Biochemist: The target is the phosphotransferase system EIIB component type 2/3 domain-containing protein from the Terrabacteria group.

Target sequence: MRTYRILSACGTGIATSTVASETCKRLLAERGIPSVDISECKALEVVGRAEIFNPDVIIHTAEIPVNELKGYQTYRTLEFITGFGAEEKADEISEYLKSLE

Starting minibinder: SPKVYLRVFPIPGRPPLIQLLSPLKDGEGYMVIILEPEGDKYKVIEIDVLHKDPKKYKKLAKKARKKHKEIKKPISLEEAIKIIKDFVNNQ

Computed backbone of the complex, before any changes:
């Protein structure tokens, strides 16, 4: 199973983005995806960063310009910051990543 | 009195992050404070608002950033809890 690329776009500060990324890594590893490469950016940077990073999926806690990101699967992941509903969100994301060929 | 949730996030190679969360009244957002232990007190790393619609809480988010800038020294956990409760009570 290859390393999946995840672009994380947060509208909050760096510490909250770190919490979300660490939660995401742990929960995906528990679901059989042990190797992810998470790049973090601010919501304003997400379009440019996506073009450079070419993520398999974009996760976000901030509003992002979905019209400019139509080639990417996106998930709103406040759950990875709060912990509430995080397992279900990770189920969705892991199923999507596994579906990639 | 607002509920305050506390979670500990171990981070490889650095001190753990302590997260305080308190739900906003609309049930779709949270006040958050991120702390880093420093001795018997906590450095305030971040005070912010998490919400599905950030425009709804622009003013509260601005107040949170201002409060963060006013805190120059590490604080006690009790002080951090009071701060987050005050934000939720005064939103």
């Amino acid at each position: 199973m290859r390393t999946y690329r995840i672009l994380s776009a947060c509208g909050t500060g760096i510490a909250t983005s770190t919490v979300a990324s660490e939660t995401c890594k742990r929960l995906l590893a528990e679901r059989g995806i042990p190797s992810v490469d998470i790049s973090e950016c601010k919501a304003l940077e997400v379009v440019g960063r996506a073009e450079i990073f070419n993520p398999d999926v974009i996760i976000h806690t901030a509003e992002i310009p979905v019209n400019e990101l139509k080639g990417y699967q996106t998930y709103r992941t406040l759950e990875f910051i709060t912990g509430f509903g995080a397992e279900e969100k990770a189920d969705e994301i892991s199923e999507y990543l596994k579906s990639l060929e | 009195s607002p509920k305050v949730y506390l979670r500990v996030f171990p981070i490889p190679g650095r001190p753990p992050l302590i997260q305080l969360l308190s739900p906003l009244k609309d049930g779709e957002g949270y006040m958050v404070i991120i702390l880093e232990p420093e001795g018997d007190k906590y450095k305030v790393i971040e005070i912010d608002v998490l919400h599905k619609d950030p425009k709804k809480y622009k003013k509260l988010a601005k107040k949170a950033r201002k409060k963060h800038k006013e805190i120059k020294k590490p604080i006690s956990l009790e002080e951090a809890i009071k701060i987050i409760k005050d934000f939720v009570n005064n939103q």

Structural biologist: All the structures and effects on binding discussed here are computed predictions, not measurements.

Biochemist: The first step is I45F/E46Y. Binder Ile45 touches target Ala15, while binder Glu46 hydrogen-bonds to target Thr16 and the backbone of Gly13, Ala15 and Thr16. What happens?

Structural biologist: The pair is predicted to destabilize the complex, so the starting design remains the current lead. No reliable binding position emerges. Losing the carboxylate's hydrogen bonds may matter, but either replacement could be responsible.

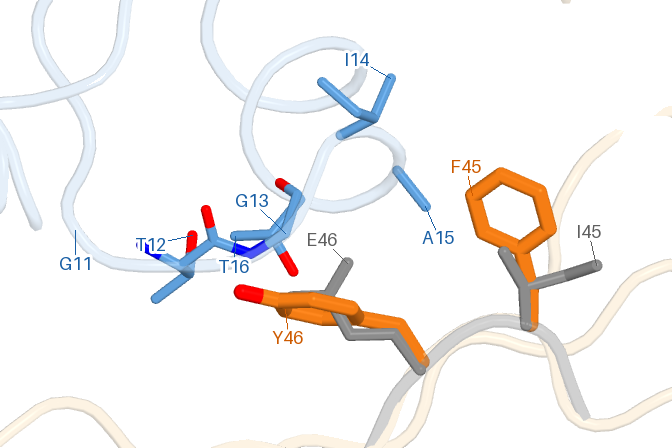
I45F/E46Y laid onto the earlier pose, with old side chains gray, new ones orange and target residues, including Gly13, Ala15 and Thr16, blue. In every panel, a dashed line is a polar contact in that particular model; some don't hold up in repeat predictions, and the text doesn't count them.

Biochemist: What about F9W/I45R? Binder Phe9 rests against target Val19, and binder Ile45 against target Ala15.

Structural biologist: The prediction is a less stable complex, with the binder's placement uncertain. Both new side chains are larger, so crowding is possible.

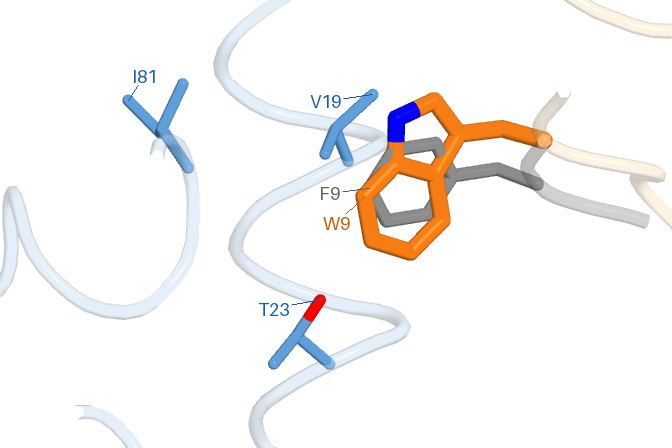
F9W beside target Val19, Thr23 and Ile81.

Biochemist: In L17F/L21F, on the binder's second strand, Leu17 grazes target Ala15, Thr18 and Val19, and Leu21 meets target Thr82.

Structural biologist: Predicted stability is about the same, and neither is kept. Binder Phe17 contacts target Ala15, and Phe21 reaches target Thr82 and Phe84. Contacts also appear elsewhere, without evident benefit.

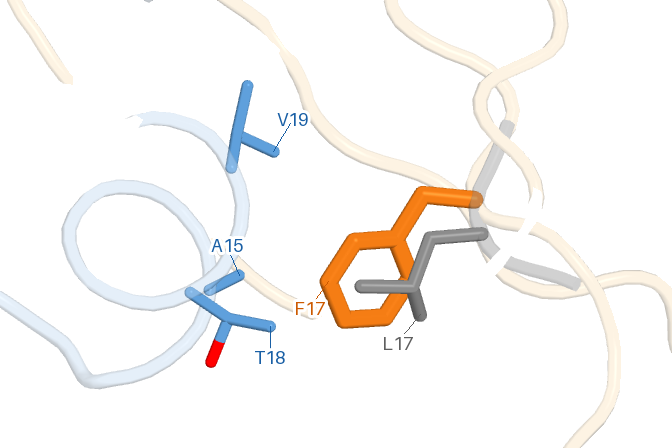
L17F beside target Ala15, Thr18 and Val19.

Biochemist: How does L50S fare? Leu50, on the binder's fourth strand, lies against target Ile81.

Structural biologist: It is predicted to destabilize the complex. There is no dependable pose to inspect, but a small, polar serine probably covers isoleucine poorly.

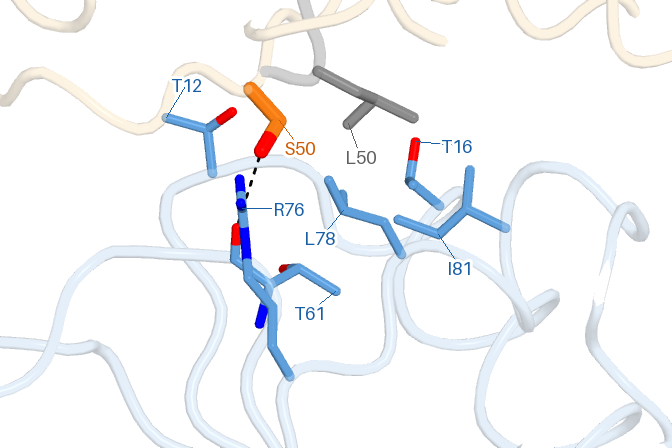
L50S near target Leu78 and Ile81.

Biochemist: And R7F? Arg7, on the binder's first strand, hydrogen-bonds to the backbone of target Ile81 and Thr82, but sits near the target's positively charged Arg26.

Structural biologist: Destabilization is predicted, and the binding geometry is unresolved. Phenylalanine's side chain cannot donate those hydrogen bonds, which may outweigh any relief from charge repulsion.

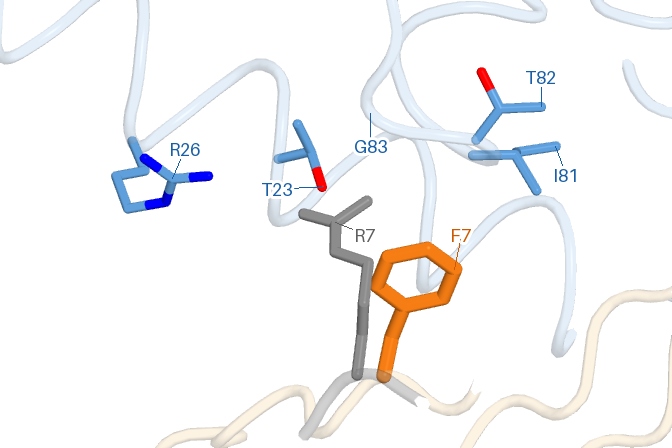
R7F near target Arg26, Ile81 and Thr82.

Biochemist: E46I replaces the binder glutamate that hydrogen-bonds to target Gly13, Ala15 and Thr16.

Structural biologist: Modelled stability is essentially unchanged, and the current lead stays. The binder adopts a different pose, with Ile46 against target Leu78, so this says little about isoleucine's fit at the original site.

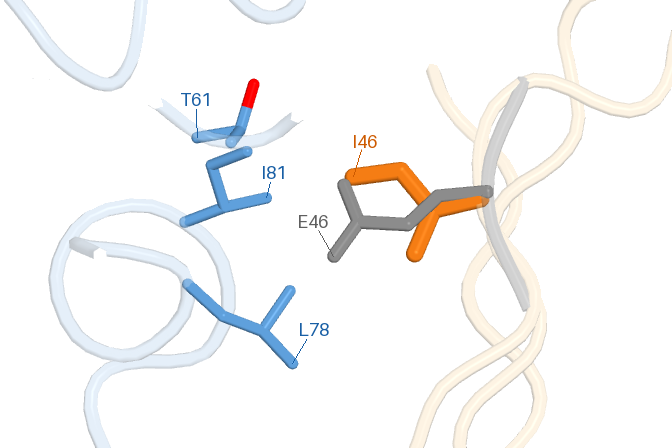
E46I near target Leu78 and Ile81, with the old binder laid onto the new pose.

Biochemist: E46W/D48S changes that same glutamate along with binder Asp48, which skims target Thr12 and Gly13.

Structural biologist: Together they are predicted to destabilize the complex. No trustworthy pose results, so I can only suggest that tryptophan fits the glutamate's polar site poorly.

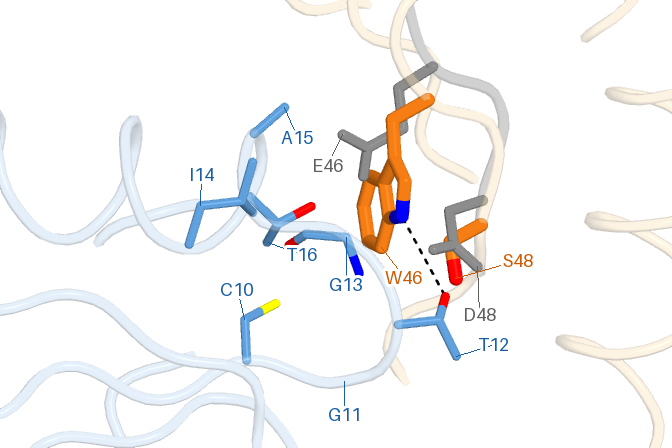
E46W/D48S near target Thr12, Gly13 and Thr16.

Biochemist: What does F9V/I11V do? Binder Phe9 contacts target Val19, and Ile11, in a binder loop, brushes target Thr18 and Glu22.

Structural biologist: This step is predicted to stabilize the complex and becomes the current lead. Binder Val9 still meets target Val19, while Val11 grazes target Glu22. Binder Arg7 trades its hydrogen bond to target Thr82 for one to Thr23, and binder Asp48 gains one to target Gly13's backbone. Smaller side chains may seat better against this target helix, though neither replacement is isolated.

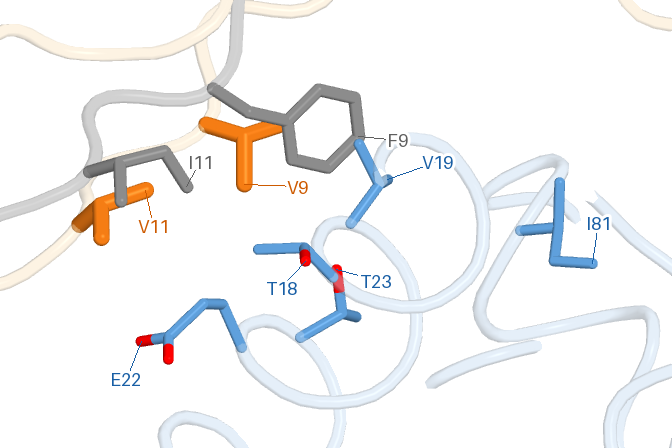
F9V/I11V beside target Thr18, Val19 and Glu22.

Biochemist: Then R7Y. Binder Arg7 now hydrogen-bonds to target Thr23 and the Ile81 backbone.

Structural biologist: Tyrosine is predicted to destabilize the complex. It finds no lasting contact, the pose shifts, and binder Leu17 and Asp48 lose contacts too. Arginine's reach and hydrogen-bond donors seem hard to replace with a ring.

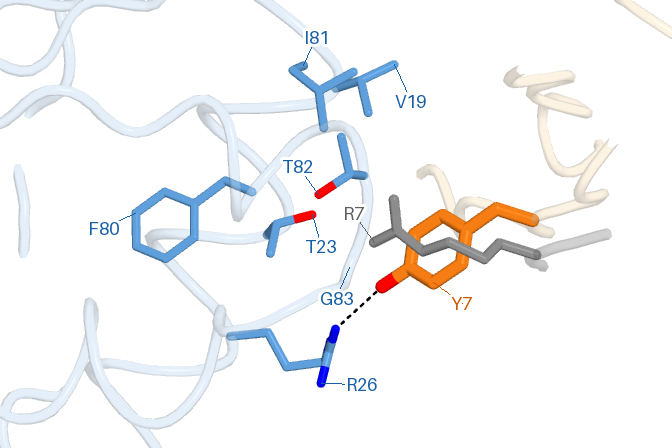
R7Y near target Thr23, Arg26 and Ile81.

Biochemist: R7F/Q19I changes that arginine plus Gln19, on the binder's second strand, which also hydrogen-bonds to target Ile81's backbone.

Structural biologist: The modelled complex is destabilized. In a different pose, binder Phe7 meets target Phe84, and Ile19 meets target Ile81 and Thr82. Losing arginine is a plausible cause, given R7F alone.

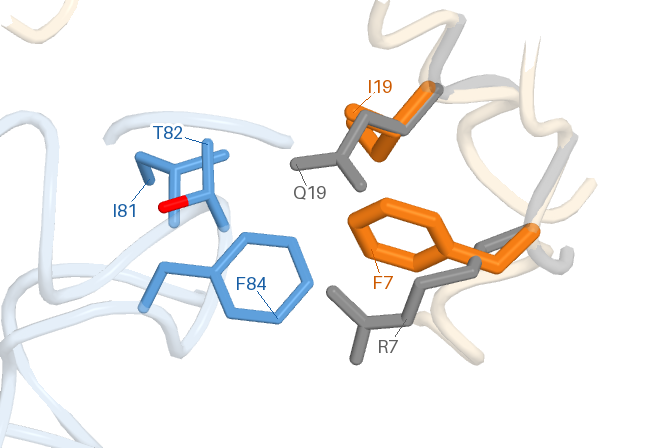
R7F/Q19I near target Ile81, Thr82 and Phe84, with the old binder laid onto the new pose.

Biochemist: Q19V/V32S changes the same glutamine, bonded to target Ile81, and third-strand binder Val32, which lightly touches target Thr16.

Structural biologist: A large stabilization is predicted, making this the current lead. Binder Val19 and Leu17 both settle against the target's Val19, while binder Ser32 has no consistent partner. Better hydrophobic packing may outweigh the hydrogen bonds lost to target Ile81 and Gly13, but the credit belongs to the pair.

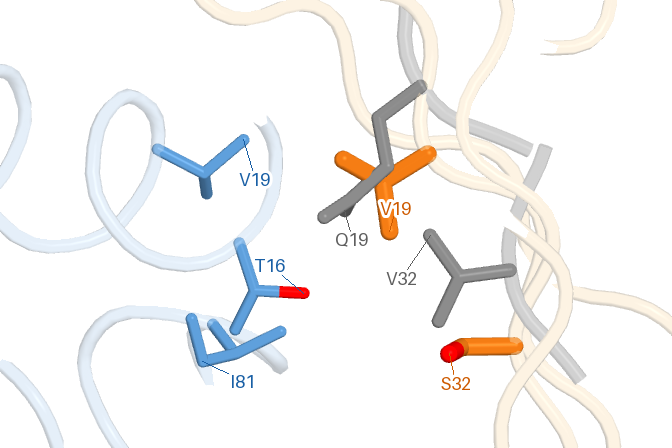
Q19V/V32S beside target Thr16, Val19 and Ile81.

Biochemist: What about V9L/E78D? Binder Val9 touches target Val19, while Glu78, in the binder's second helix, makes no persistent target contact.

Structural biologist: They are predicted to destabilize the complex greatly. Binder Leu9 reaches target Val19 and Glu22, but binder Leu17 loses target Thr18 and Val19. The longer side chain may displace its neighbor, although E78D could contribute.

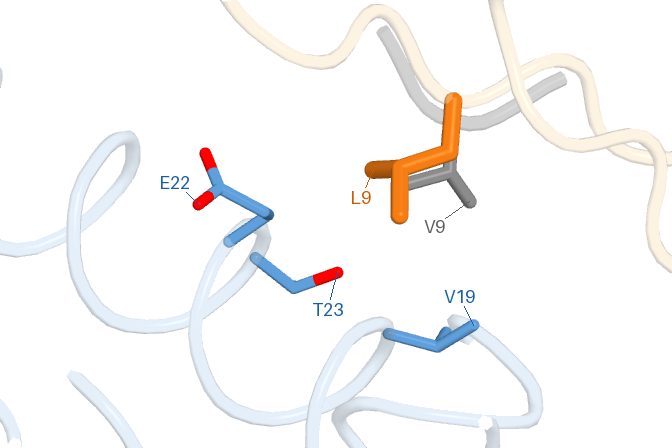
V9L beside target Val19, Glu22 and Thr23.

Biochemist: V9N/L50I alters the binder residues touching target Val19 and Ile81, respectively.

Structural biologist: Strong destabilization is predicted here too. Binder Asn9 keeps the contact and hydrogen-bonds to target Ile81's backbone, but the pose shifts. Binder Ile50 lies against target Leu78 and Glu79, and Ile45 loses target Ala15. One added hydrogen bond apparently cannot offset the rearrangement.

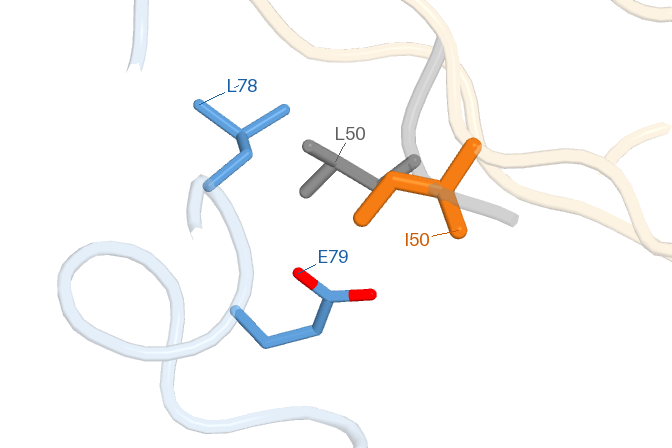
L50I near target Leu78 and Glu79, with the old binder laid onto the new pose.

Biochemist: And V19P/K52V? Binder Val19 meets target Val19, and the binder's loop residue Lys52 leans on target Arg76.

Structural biologist: Predicted stability hardly moves, so the current lead stands. Binder Pro19 and Val52 keep those respective partners, suggesting that nonpolar contact suffices at both positions.

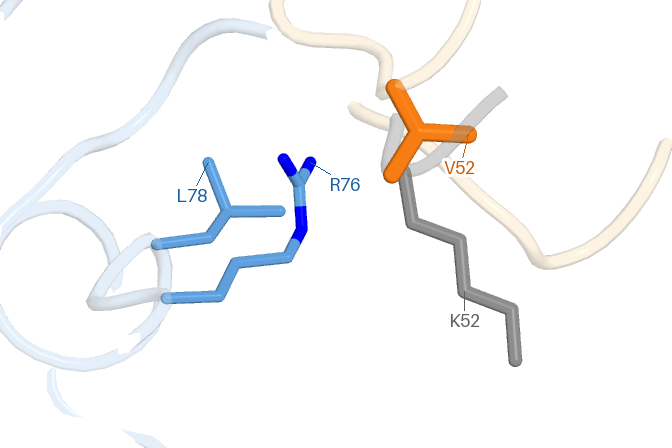
K52V beside target Arg76 and Leu78.

Biochemist: Y5F removes the hydroxyl from first-strand binder Tyr5, which rests on target Phe84.

Structural biologist: It is neutral in the prediction and is not kept. Binder Phe5 retains the contact, so the ring probably matters more than the hydroxyl.

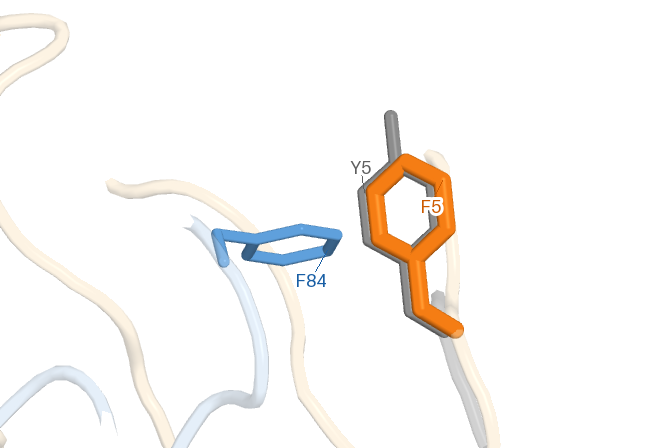
Y5F beside target Phe84.

Biochemist: In Y30V/E46S, third-strand binder Tyr30 covers target Thr82 and Phe84. Binder Glu46 now touches target Gly13 and hydrogen-bonds to Thr16's side chain and backbone.

Structural biologist: This step is predicted to destabilize the complex. Binder Val30 keeps only target Thr82, and Ser46 scarcely reaches target Ala15 and Thr16. Both may be too short, though their effects cannot be separated.

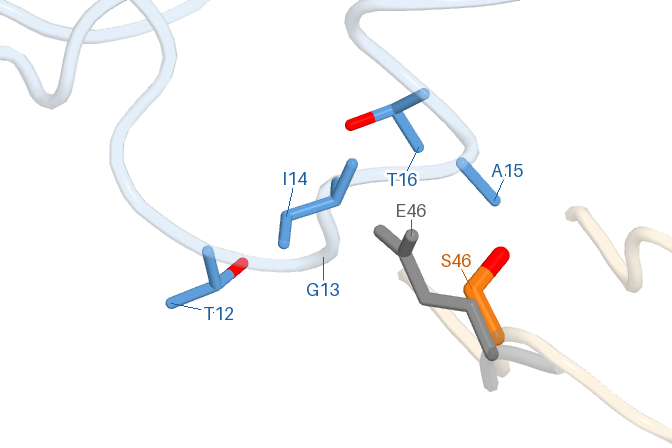
E46S near target Gly13, Ala15 and Thr16.

Biochemist: What about I45L? Ile45, on the binder's fourth strand, contacts target Ala15.

Structural biologist: Leucine is predicted to stabilize the complex and joins the current lead. It touches the same alanine, so the contacts don't explain the gain. Its different branching may fit better.

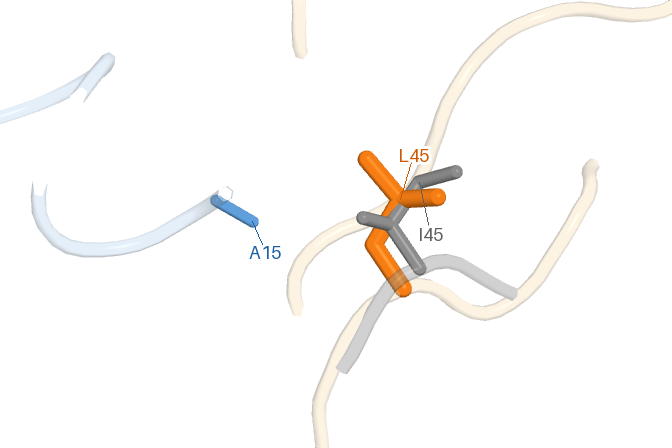
I45L beside target Ala15.

Biochemist: Which design ranks highest overall?

Structural biologist: The one carrying F9V/I11V/Q19V/V32S/I45L. Its interface is confidently modelled, and its complex is predicted to be far more stable than the starting one.

Final sequence: SPKVYLRVVPVPGRPPLIVLLSPLKDGEGYMSIILEPEGDKYKVLEIDVLHKDPKKYKKLAKKARKKHKEIKKPISLEEAIKIIKDFVNNQ

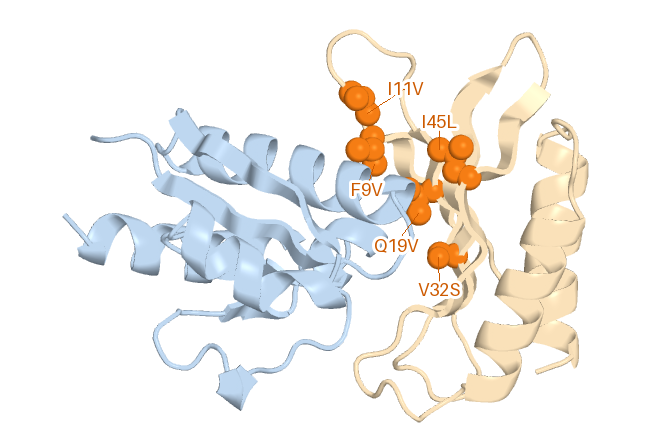
The final complex, with the target pale blue, the binder pale orange and side chains that differ from the start as orange spheres.

Biochemist: So what does this target want from a binder?

Structural biologist: The predictions favor compact nonpolar side chains along the target helix bearing Ala15 and Val19: valines at binder positions 9, 11 and 19, supported by Leu17, Ile34 and Leu45. Across the target's Leu78 to Phe84 stretch, they favor binder Leu50, a hydrophobic residue at 21, and aromatic rings at 5 and 30. Two polar anchors complete the modelled interface: binder Arg7 bonds to target Thr23 and the Phe80 and Ile81 backbone, and binder Glu46 to target Thr16.

On the binder, the predictions disfavor aromatics at 7 and serine at 50. Less certainly, because these come in paired replacements, they also disfavor tryptophan, leucine or asparagine at 9, valine at 30, phenylalanine or arginine at 45, and aromatics or serine at 46.